The binder covered a mostly helical surface of a bacterial DUF3291 domain-containing protein, where a patch of phenylalanine, methionine and smaller side chains was bordered by charged residues, chiefly lysine and arginine.

Target sequence: MPLAQLNISRMLAPDINHPIMADFVAQLDTINQLAEQSDGFIWRLTGDGNDATSLRPFDDERIIVNMSVWASVEQLQAFVFKSNHTAVMKDRRKWFEKPEQIMTVLWWIPTGHVPTVDEAKERLNQLNTNGPGPFAFTFRDVWPEPVETNFM

Starting minibinder sequence: SDDEWENDEFFEMFATMARRYVSMFKLSGGSPSYKKYAEYAIAAAKVFASPKHDATIAAFEKGLQ

Folding the sequences together gives this model.
């Protein structure tokens, strides 16, 4: 089964066009191209441009989202290992507040399904409420692909 | 302090993956694919490492020799 991933982050700045966000934005196109060229990449959420930074699916205008779908957890992990990706993670406090909750959620989806932001918000809520489990989990606590009966 | 704790969590995340791929490399009799994934995971863990992690990293690298 494919794996969906959502990450959210709250900007220190009031919007994505603020000068302090410029270095993050400059790296984003490279990271998105790297994802698209990675083995196992299936799909990523985009808004008005080639990224999702124009989307405001939460009540908070400073929250930005990234969502993608991968053929396996191993292939997503291999992408996350890449130095362009880890460099952004290392420098995260330049652009984003320290999270008060879990901000990254993983979940299994049926083949051919394109996840919605509402679906992803529910999975993130389940993760923060219940902890990692078969419905929603983390990179640290990966749950196995469900068998057919678990979808009932 | 809070950033230090979060860096330790990222280190442990990548170290967990590295430990798995080092183990799979050994069990496979030296698979180049598992070695490559282990090397990537170790490199990612190093981004978030502090001196207390040096022995763990050295053990991973020794496991790939």
């Amino acid at each position: 089964m494919p794996l969906a991933q959502l990450n959210i982050s709250r900007m220190l700045a009031p919007d994505i066009n603020h000068p302090i966000m410029a270095d993050f934005v400059a790296q984003l196109d490279t990271i998105n191209q790297l994802a698209e060229q990675s083995d196992g990449f299936i799909w990523r959420l985009t808004g008005d441009g080639n990224d999702a930074t124009s989307l405001r699916p939460f009540d908070d205008e400073r929250i930005i989202v990234n969502m993608s779908v991968w053929a396996s957890v191993e292939q997503l992990q291999a992408f996350v290992f890449k130095s362009n990706h880890t460099a952004v993670m290392k420098d995260r406090r330049k652009w984003f507040e320290k999270p008060e909750q879990i901000m990254t959620v993983l979940w299994w989806i049926p083949t051919g399904h394109v996840p919605t932001v509402d679906e992803a918000k529910e999975r993130l809520n389940q993760l923060n409420t219940n902890g990692p489990g078969p419905f929603a989990f983390t990179f640290r606590d990966v749950w196995p692909e469900p068998v057919e009966t678990n979808f009932m | 302090s809070d950033d230090e704790w979060e860096n330790d969590e990222f280190f442990e995340m990548f170290a967990t993956m590295a430990r798995r791929y080092v183990s799979m490399f050994k069990l496979s009799g030296g698979s180049p694919s598992y070695k490559k994934y282990a090397e990537y995971a170790i490199a990612a863990a190093k981004v978030f490492a502090s001196p207390k992690h040096d022995a763990t990293i050295a053990a991973f690298e020794k496991g790939l020799q």

The target's Val80, Phe81, Thr86 and Met89 formed the patch, with Glu74 and Gln77 on one side and Lys90, Arg92 and Arg93 on the other. Its loops added Lys98, Pro99, Phe139 and Arg140. Two binder helices lay across this surface.

Each design changed one binder residue in the parent sequence, meaning the best sequence up to that point. All structures and effects on binding described here came from computational prediction, not from laboratory measurement.

## Design 1: Tyr40Glu

Tyr40, in the binder's second helix, rested against the target's Phe81. When it came to Tyr40Glu, predicted binding got better, and the mutation was carried forward. Glutamate still touched Phe81, although binder Arg20 lost its salt bridge to target Glu74. The contacts did not explain the gain; perhaps a smaller side chain fitted more easily beside the target's ring.

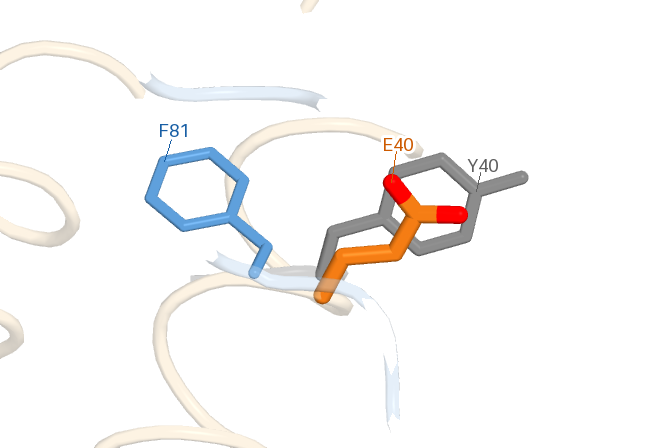
Tyr40Glu beside target Phe81, with the old side chain in gray, the new one in orange and the target in blue. Dashes in these pictures mark polar contacts in a single prediction; the text counts only contacts that most of the models share.

## Design 2: Phe48Leu

Further along the second helix, Phe48 lay against the target's Met89 and Lys90. Phe48Leu appeared to impair modelled binding severely, and the parent sequence was retained. The binder could no longer be placed reliably, leaving no new contacts to examine. Leucine is also hydrophobic, but it may have lacked the reach and flat face of the ring.

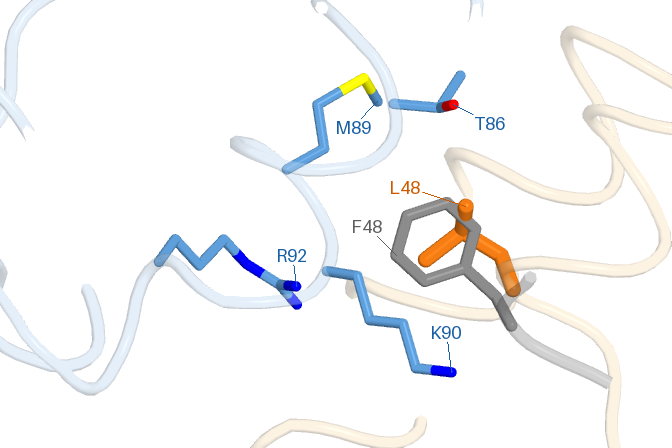
Phe48Leu with target Thr86, Met89, Lys90 and Arg92.

## Design 3: Phe48Tyr

Phe48Tyr added a hydroxyl to the same ring that met target Met89 and Lys90. The predicted consequence was greatly weakened binding, so phenylalanine stayed. Again, no trustworthy arrangement of the complex emerged. Together with the leucine result, this suggested a closely fitted site, where a hydroxyl might be crowded or buried without a partner.

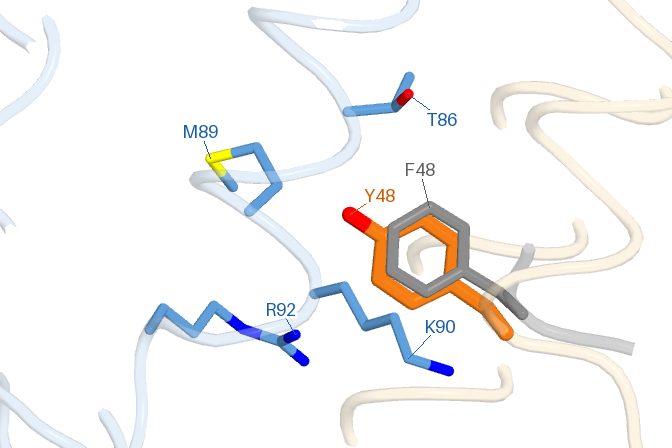
Phe48Tyr with target Thr86, Met89, Lys90 and Arg92.

## Design 4: Trp5Glu

Trp5, near the start of the binder's first helix, made no consistent contact with the target. When Trp5Glu was introduced into the parent sequence, computed binding improved greatly, and the mutation was kept.

Glu5 only grazed target Lys98. Binder Glu6 traded a contact with target Pro99 for one with Lys98, while binder Glu9 lost its salt bridge to target Arg140. A negative charge probably suited this basic edge better than a large, unengaged aromatic ring, since opposite charges attract even without close packing.

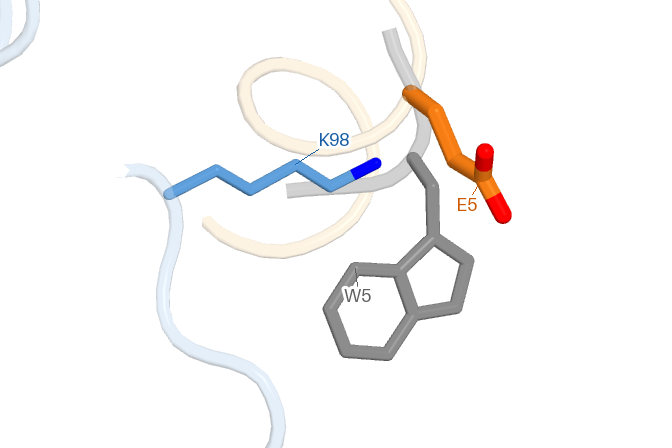
Trp5Glu near target Lys98.

## Design 5: Glu40Leu

Glu40Leu offered the target's Phe81 a hydrophobic neighbor in place of the glutamate touching it. In this mutant, predicted binding was roughly preserved, and Glu40 remained in the parent sequence. Leucine made the same contact. The earlier gain at this position therefore seemed to owe more to removing tyrosine than to adding a charge.

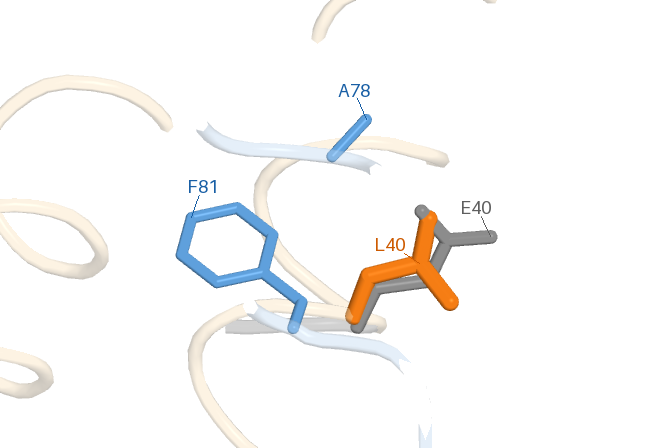
Glu40Leu with target Ala78 and Phe81.

## Design 6: Met17Glu

Met17, in the first helix, nestled among the target's Gln77, Phe81 and Phe139. With Met17Glu, modelled binding got much worse, and the mutation was dropped.

Glutamate reached Gln77 and Phe81 but not Phe139. Binder Tyr21 also lost its contact with target Glu74 and its hydrogen bond to Gln77, and binder Glu6 parted from target Lys98. Placing a carboxylate between aromatic rings likely stripped away water without supplying a compensating charge.

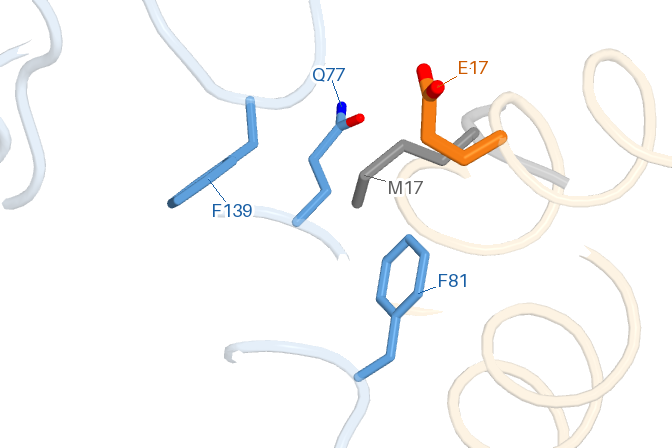
Met17Glu with target Gln77, Phe81 and Phe139.

## Design 7: Tyr21Lys

One helical turn away, binder Tyr21 leaned on the target's Glu74 and Phe81 and formed a hydrogen bond with Gln77. Tyr21Lys appeared to reduce predicted binding sharply and was not kept.

Lysine preserved the hydrogen bond but neither packing contact. Binder Tyr37 also separated from target Glu74, as did binder Glu6 from target Lys98. The tyrosine ring's broad surface seemed to provide something that a hydrogen bond alone could not.

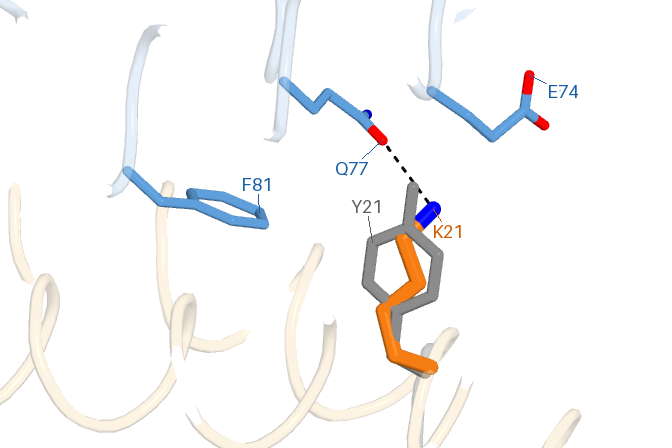
Tyr21Lys with target Glu74, Gln77 and Phe81.

## Design 8: Met13Tyr

Met13Tyr put an aromatic ring where a flexible first-helix side chain had touched the target's Phe139. The computed consequence was much weaker binding, so methionine stayed.

Tyrosine kept that contact and added a hydrogen bond to target Gln77. However, binder Glu6, Phe14 and Met17 lost contact with target Lys98, Thr86 and Gln77, respectively. The rigid ring may have displaced its neighbors, costing more than the new bond returned.

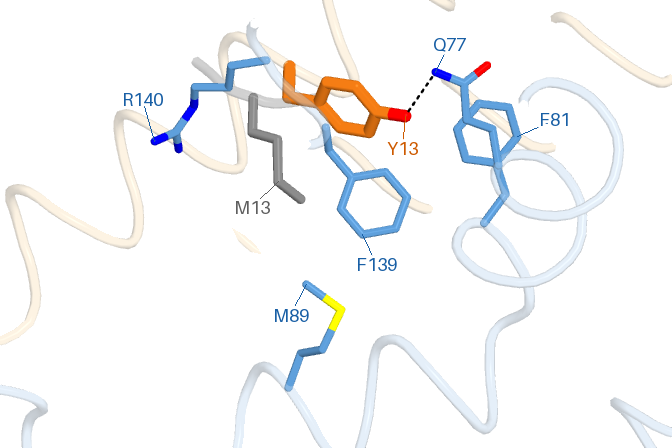
Met13Tyr with target Gln77, Phe81, Met89, Phe139 and Arg140.

## Design 9: Tyr37Met

In the second helix, Tyr37 sat against the target's Glu74 and Ala78. When Tyr37Met was introduced, predicted binding improved, and this design became the parent sequence. Methionine kept the Ala78 contact and reached Phe81 instead of Glu74. Its flexible, nonpolar chain probably followed the hydrophobic patch more closely than tyrosine had.

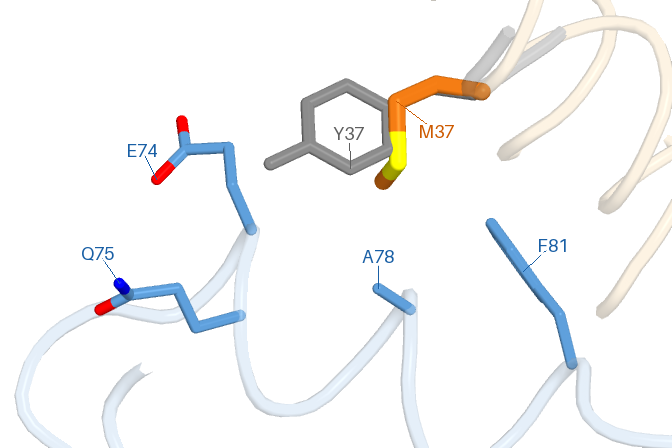
Tyr37Met with target Glu74, Gln75, Ala78 and Phe81.

## Design 10: Phe10Tyr

Phe10, in the first helix, pressed against the target's Met89 and Arg92. In the Phe10Tyr mutant, modelled binding was essentially preserved, and the parent sequence stood. Tyrosine retained both partners. The hydroxyl presumably found room or access to water here, in contrast to the same substitution at binder position 48.

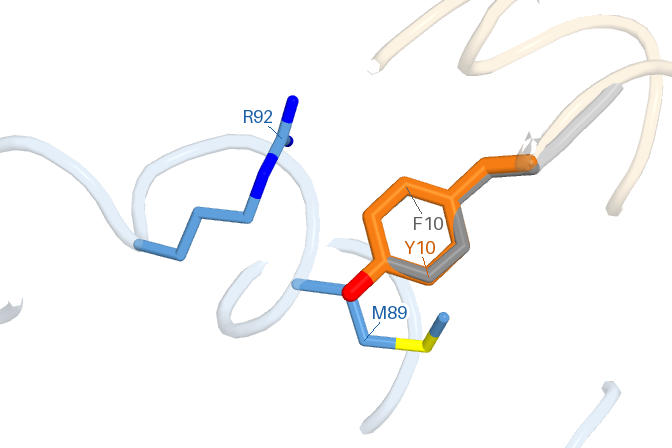
Phe10Tyr with target Met89 and Arg92.

## Design 11: Phe14Leu

Binder Phe14 reached from the first helix into the middle of the patch, meeting target Val80, Phe81, Thr86 and Met89. As for Phe14Leu, computed binding got far worse, and phenylalanine was retained.

Leucine touched only Phe81. Binder Met17 lost target Phe139, binder Tyr21 lost target Glu74, and binder Asp2 exchanged its salt bridge to target Lys98 for a backbone hydrogen bond. The smaller side chain likely left the center underfilled and unsettled the surrounding contacts.

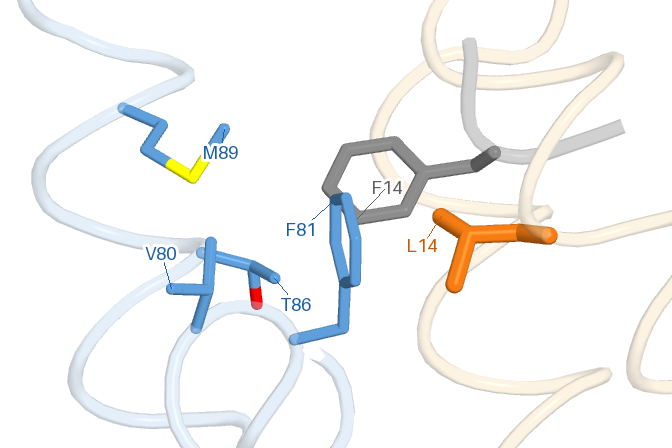
Phe14Leu with target Val80, Phe81, Thr86 and Met89.

## Design 12: Ala44Gly

Ala44, in the second helix, was tucked against the target's Phe81. Ala44Gly appeared to impair predicted binding and was set aside. Glycine lost that contact and merely brushed target Thr86, which binder Phe48 no longer touched. Removing the methyl group may have both opened a gap and loosened the helix, since glycine makes a backbone more flexible.

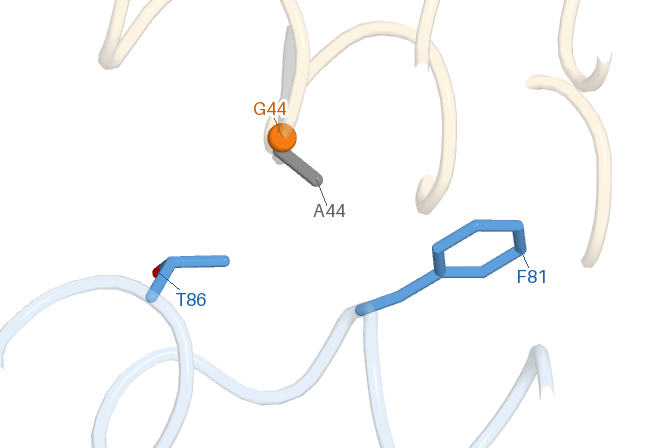
Ala44Gly with target Phe81 and Thr86.

## Design 13: Glu40Leu

Glu40Leu was tried again, now with binder Met37 joining Glu40 against the target's Phe81. The predicted consequence was largely unchanged binding, and glutamate stayed. Leucine again contacted Phe81, and binder Met13 picked up a contact with target Arg140. Similar results in both backgrounds suggested that extra hydrophobicity at position 40 offered little.

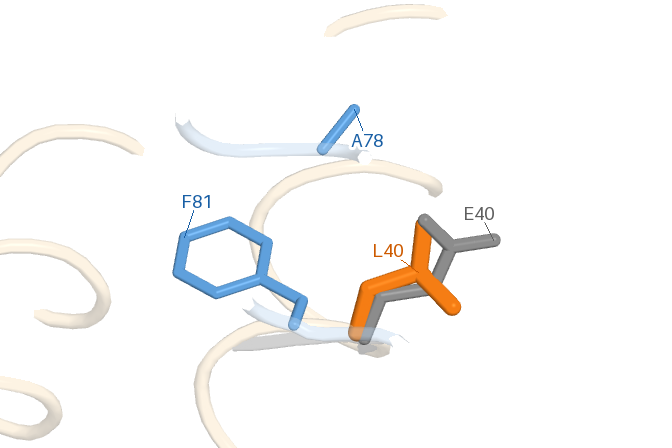
Glu40Leu alongside target Ala78 and Phe81.

## Design 14: Met13Glu

Binder Met13 still rested on the target's Phe139. When Met13Glu was introduced into the parent sequence, modelled binding held about steady, and the mutation was not adopted.

Glutamate touched both Phe139 and neighboring Arg140, though without a salt bridge, while binder Phe14 lost target Thr86. Considered alongside the tyrosine result, this implied that position 13 was more sensitive to bulk than to polarity. The nearby arginine may have made an acid easier to accommodate here than at position 17.

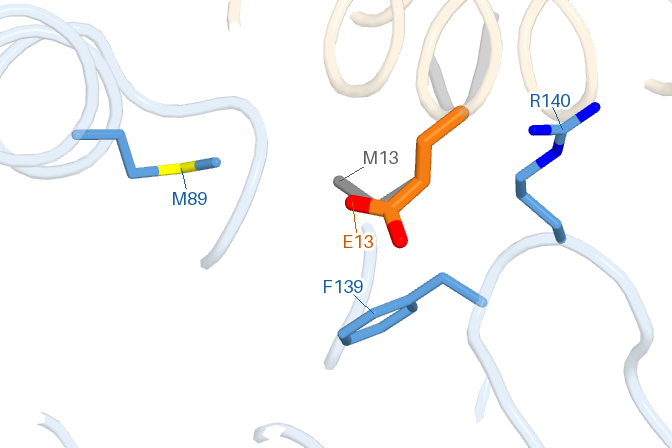
Met13Glu with target Met89, Phe139 and Arg140.

## Design 15: Glu12Lys

Glu12Lys reversed the charge of a first-helix residue lying against the target's Arg140. In this mutant, computed binding was more or less preserved, and the parent sequence was left alone. Lysine touched Arg140 as glutamate had. The contact was probably peripheral and exposed enough for water to screen either charge.

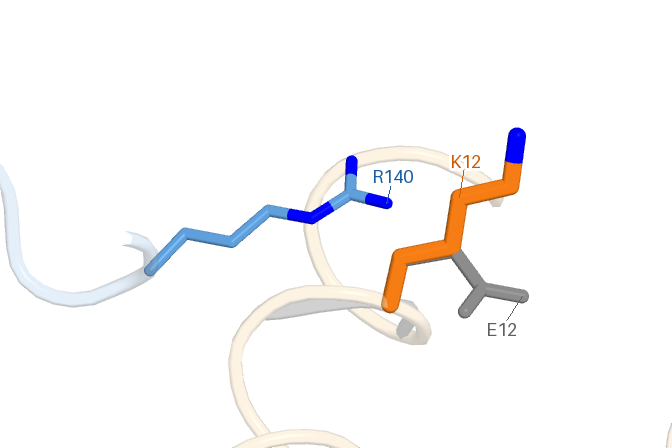
Glu12Lys beside target Arg140.

## Design 16: Phe48Tyr

Phe48Tyr was repeated in the current parent sequence, where Phe48 contacted the target's Thr86, Met89 and Lys90. With this mutation, predicted binding got far worse, and it was discarded. Once more, the binder's placement was too uncertain to reveal contacts. The intervening mutations apparently had not made the hydroxyl any easier to accept.

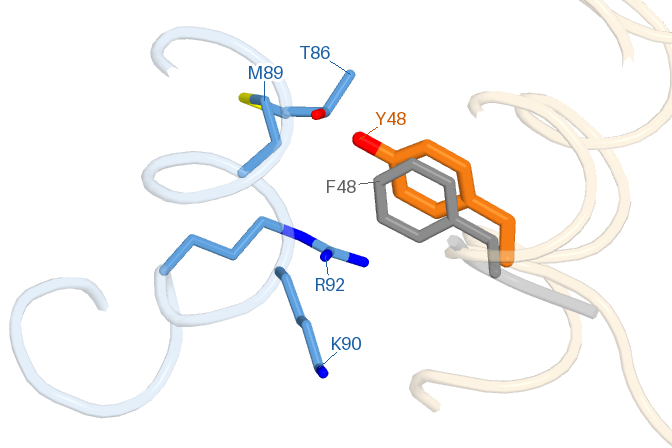
Phe48Tyr alongside target Thr86, Met89, Lys90 and Arg92.

## The best design and what the target favored

The best sequence was design 9, which carried Trp5Glu/Tyr37Met/Tyr40Glu and was predicted to bind far better than the start. Its interface was modelled with confidence, and in the final structure both binder Asp2 and Glu5 formed salt bridges with target Lys98.

Final sequence: SDDEEENDEFFEMFATMARRYVSMFKLSGGSPSYKKMAEEAIAAAKVFASPKHDATIAAFEKGLQ

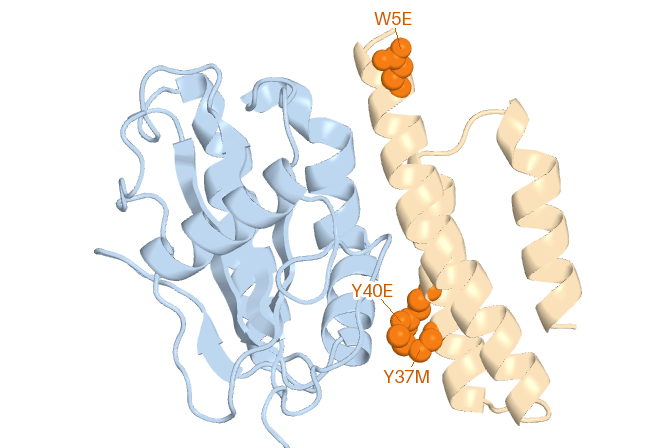
The whole final complex, with the target in pale blue, the binder in pale orange and the side chains changed by Trp5Glu/Tyr37Met/Tyr40Glu as orange spheres.

The predictions favored a closely fitted, largely nonpolar core over the target's Phe81 and Met89. On the binder, that meant phenylalanine at positions 14 and 48, methionine at 17, and a tyrosine at 21 that could both pack and hydrogen-bond. Alanine at 44 and a flexible methionine at 37 completed the enclosure of target Phe81. Near target Lys98, an acidic residue at binder position 5 was preferred to tryptophan.

Other binder positions allowed more freedom: either aromatic tried at 10, either charge at 12, methionine or glutamate at 13, and glutamate or leucine at 40. The predictions argued against tyrosine at 13, 37 or 40, smaller side chains at 14, 44 or 48, the charged replacements tried at 17 and 21, and even a single added hydroxyl on the ring at 48.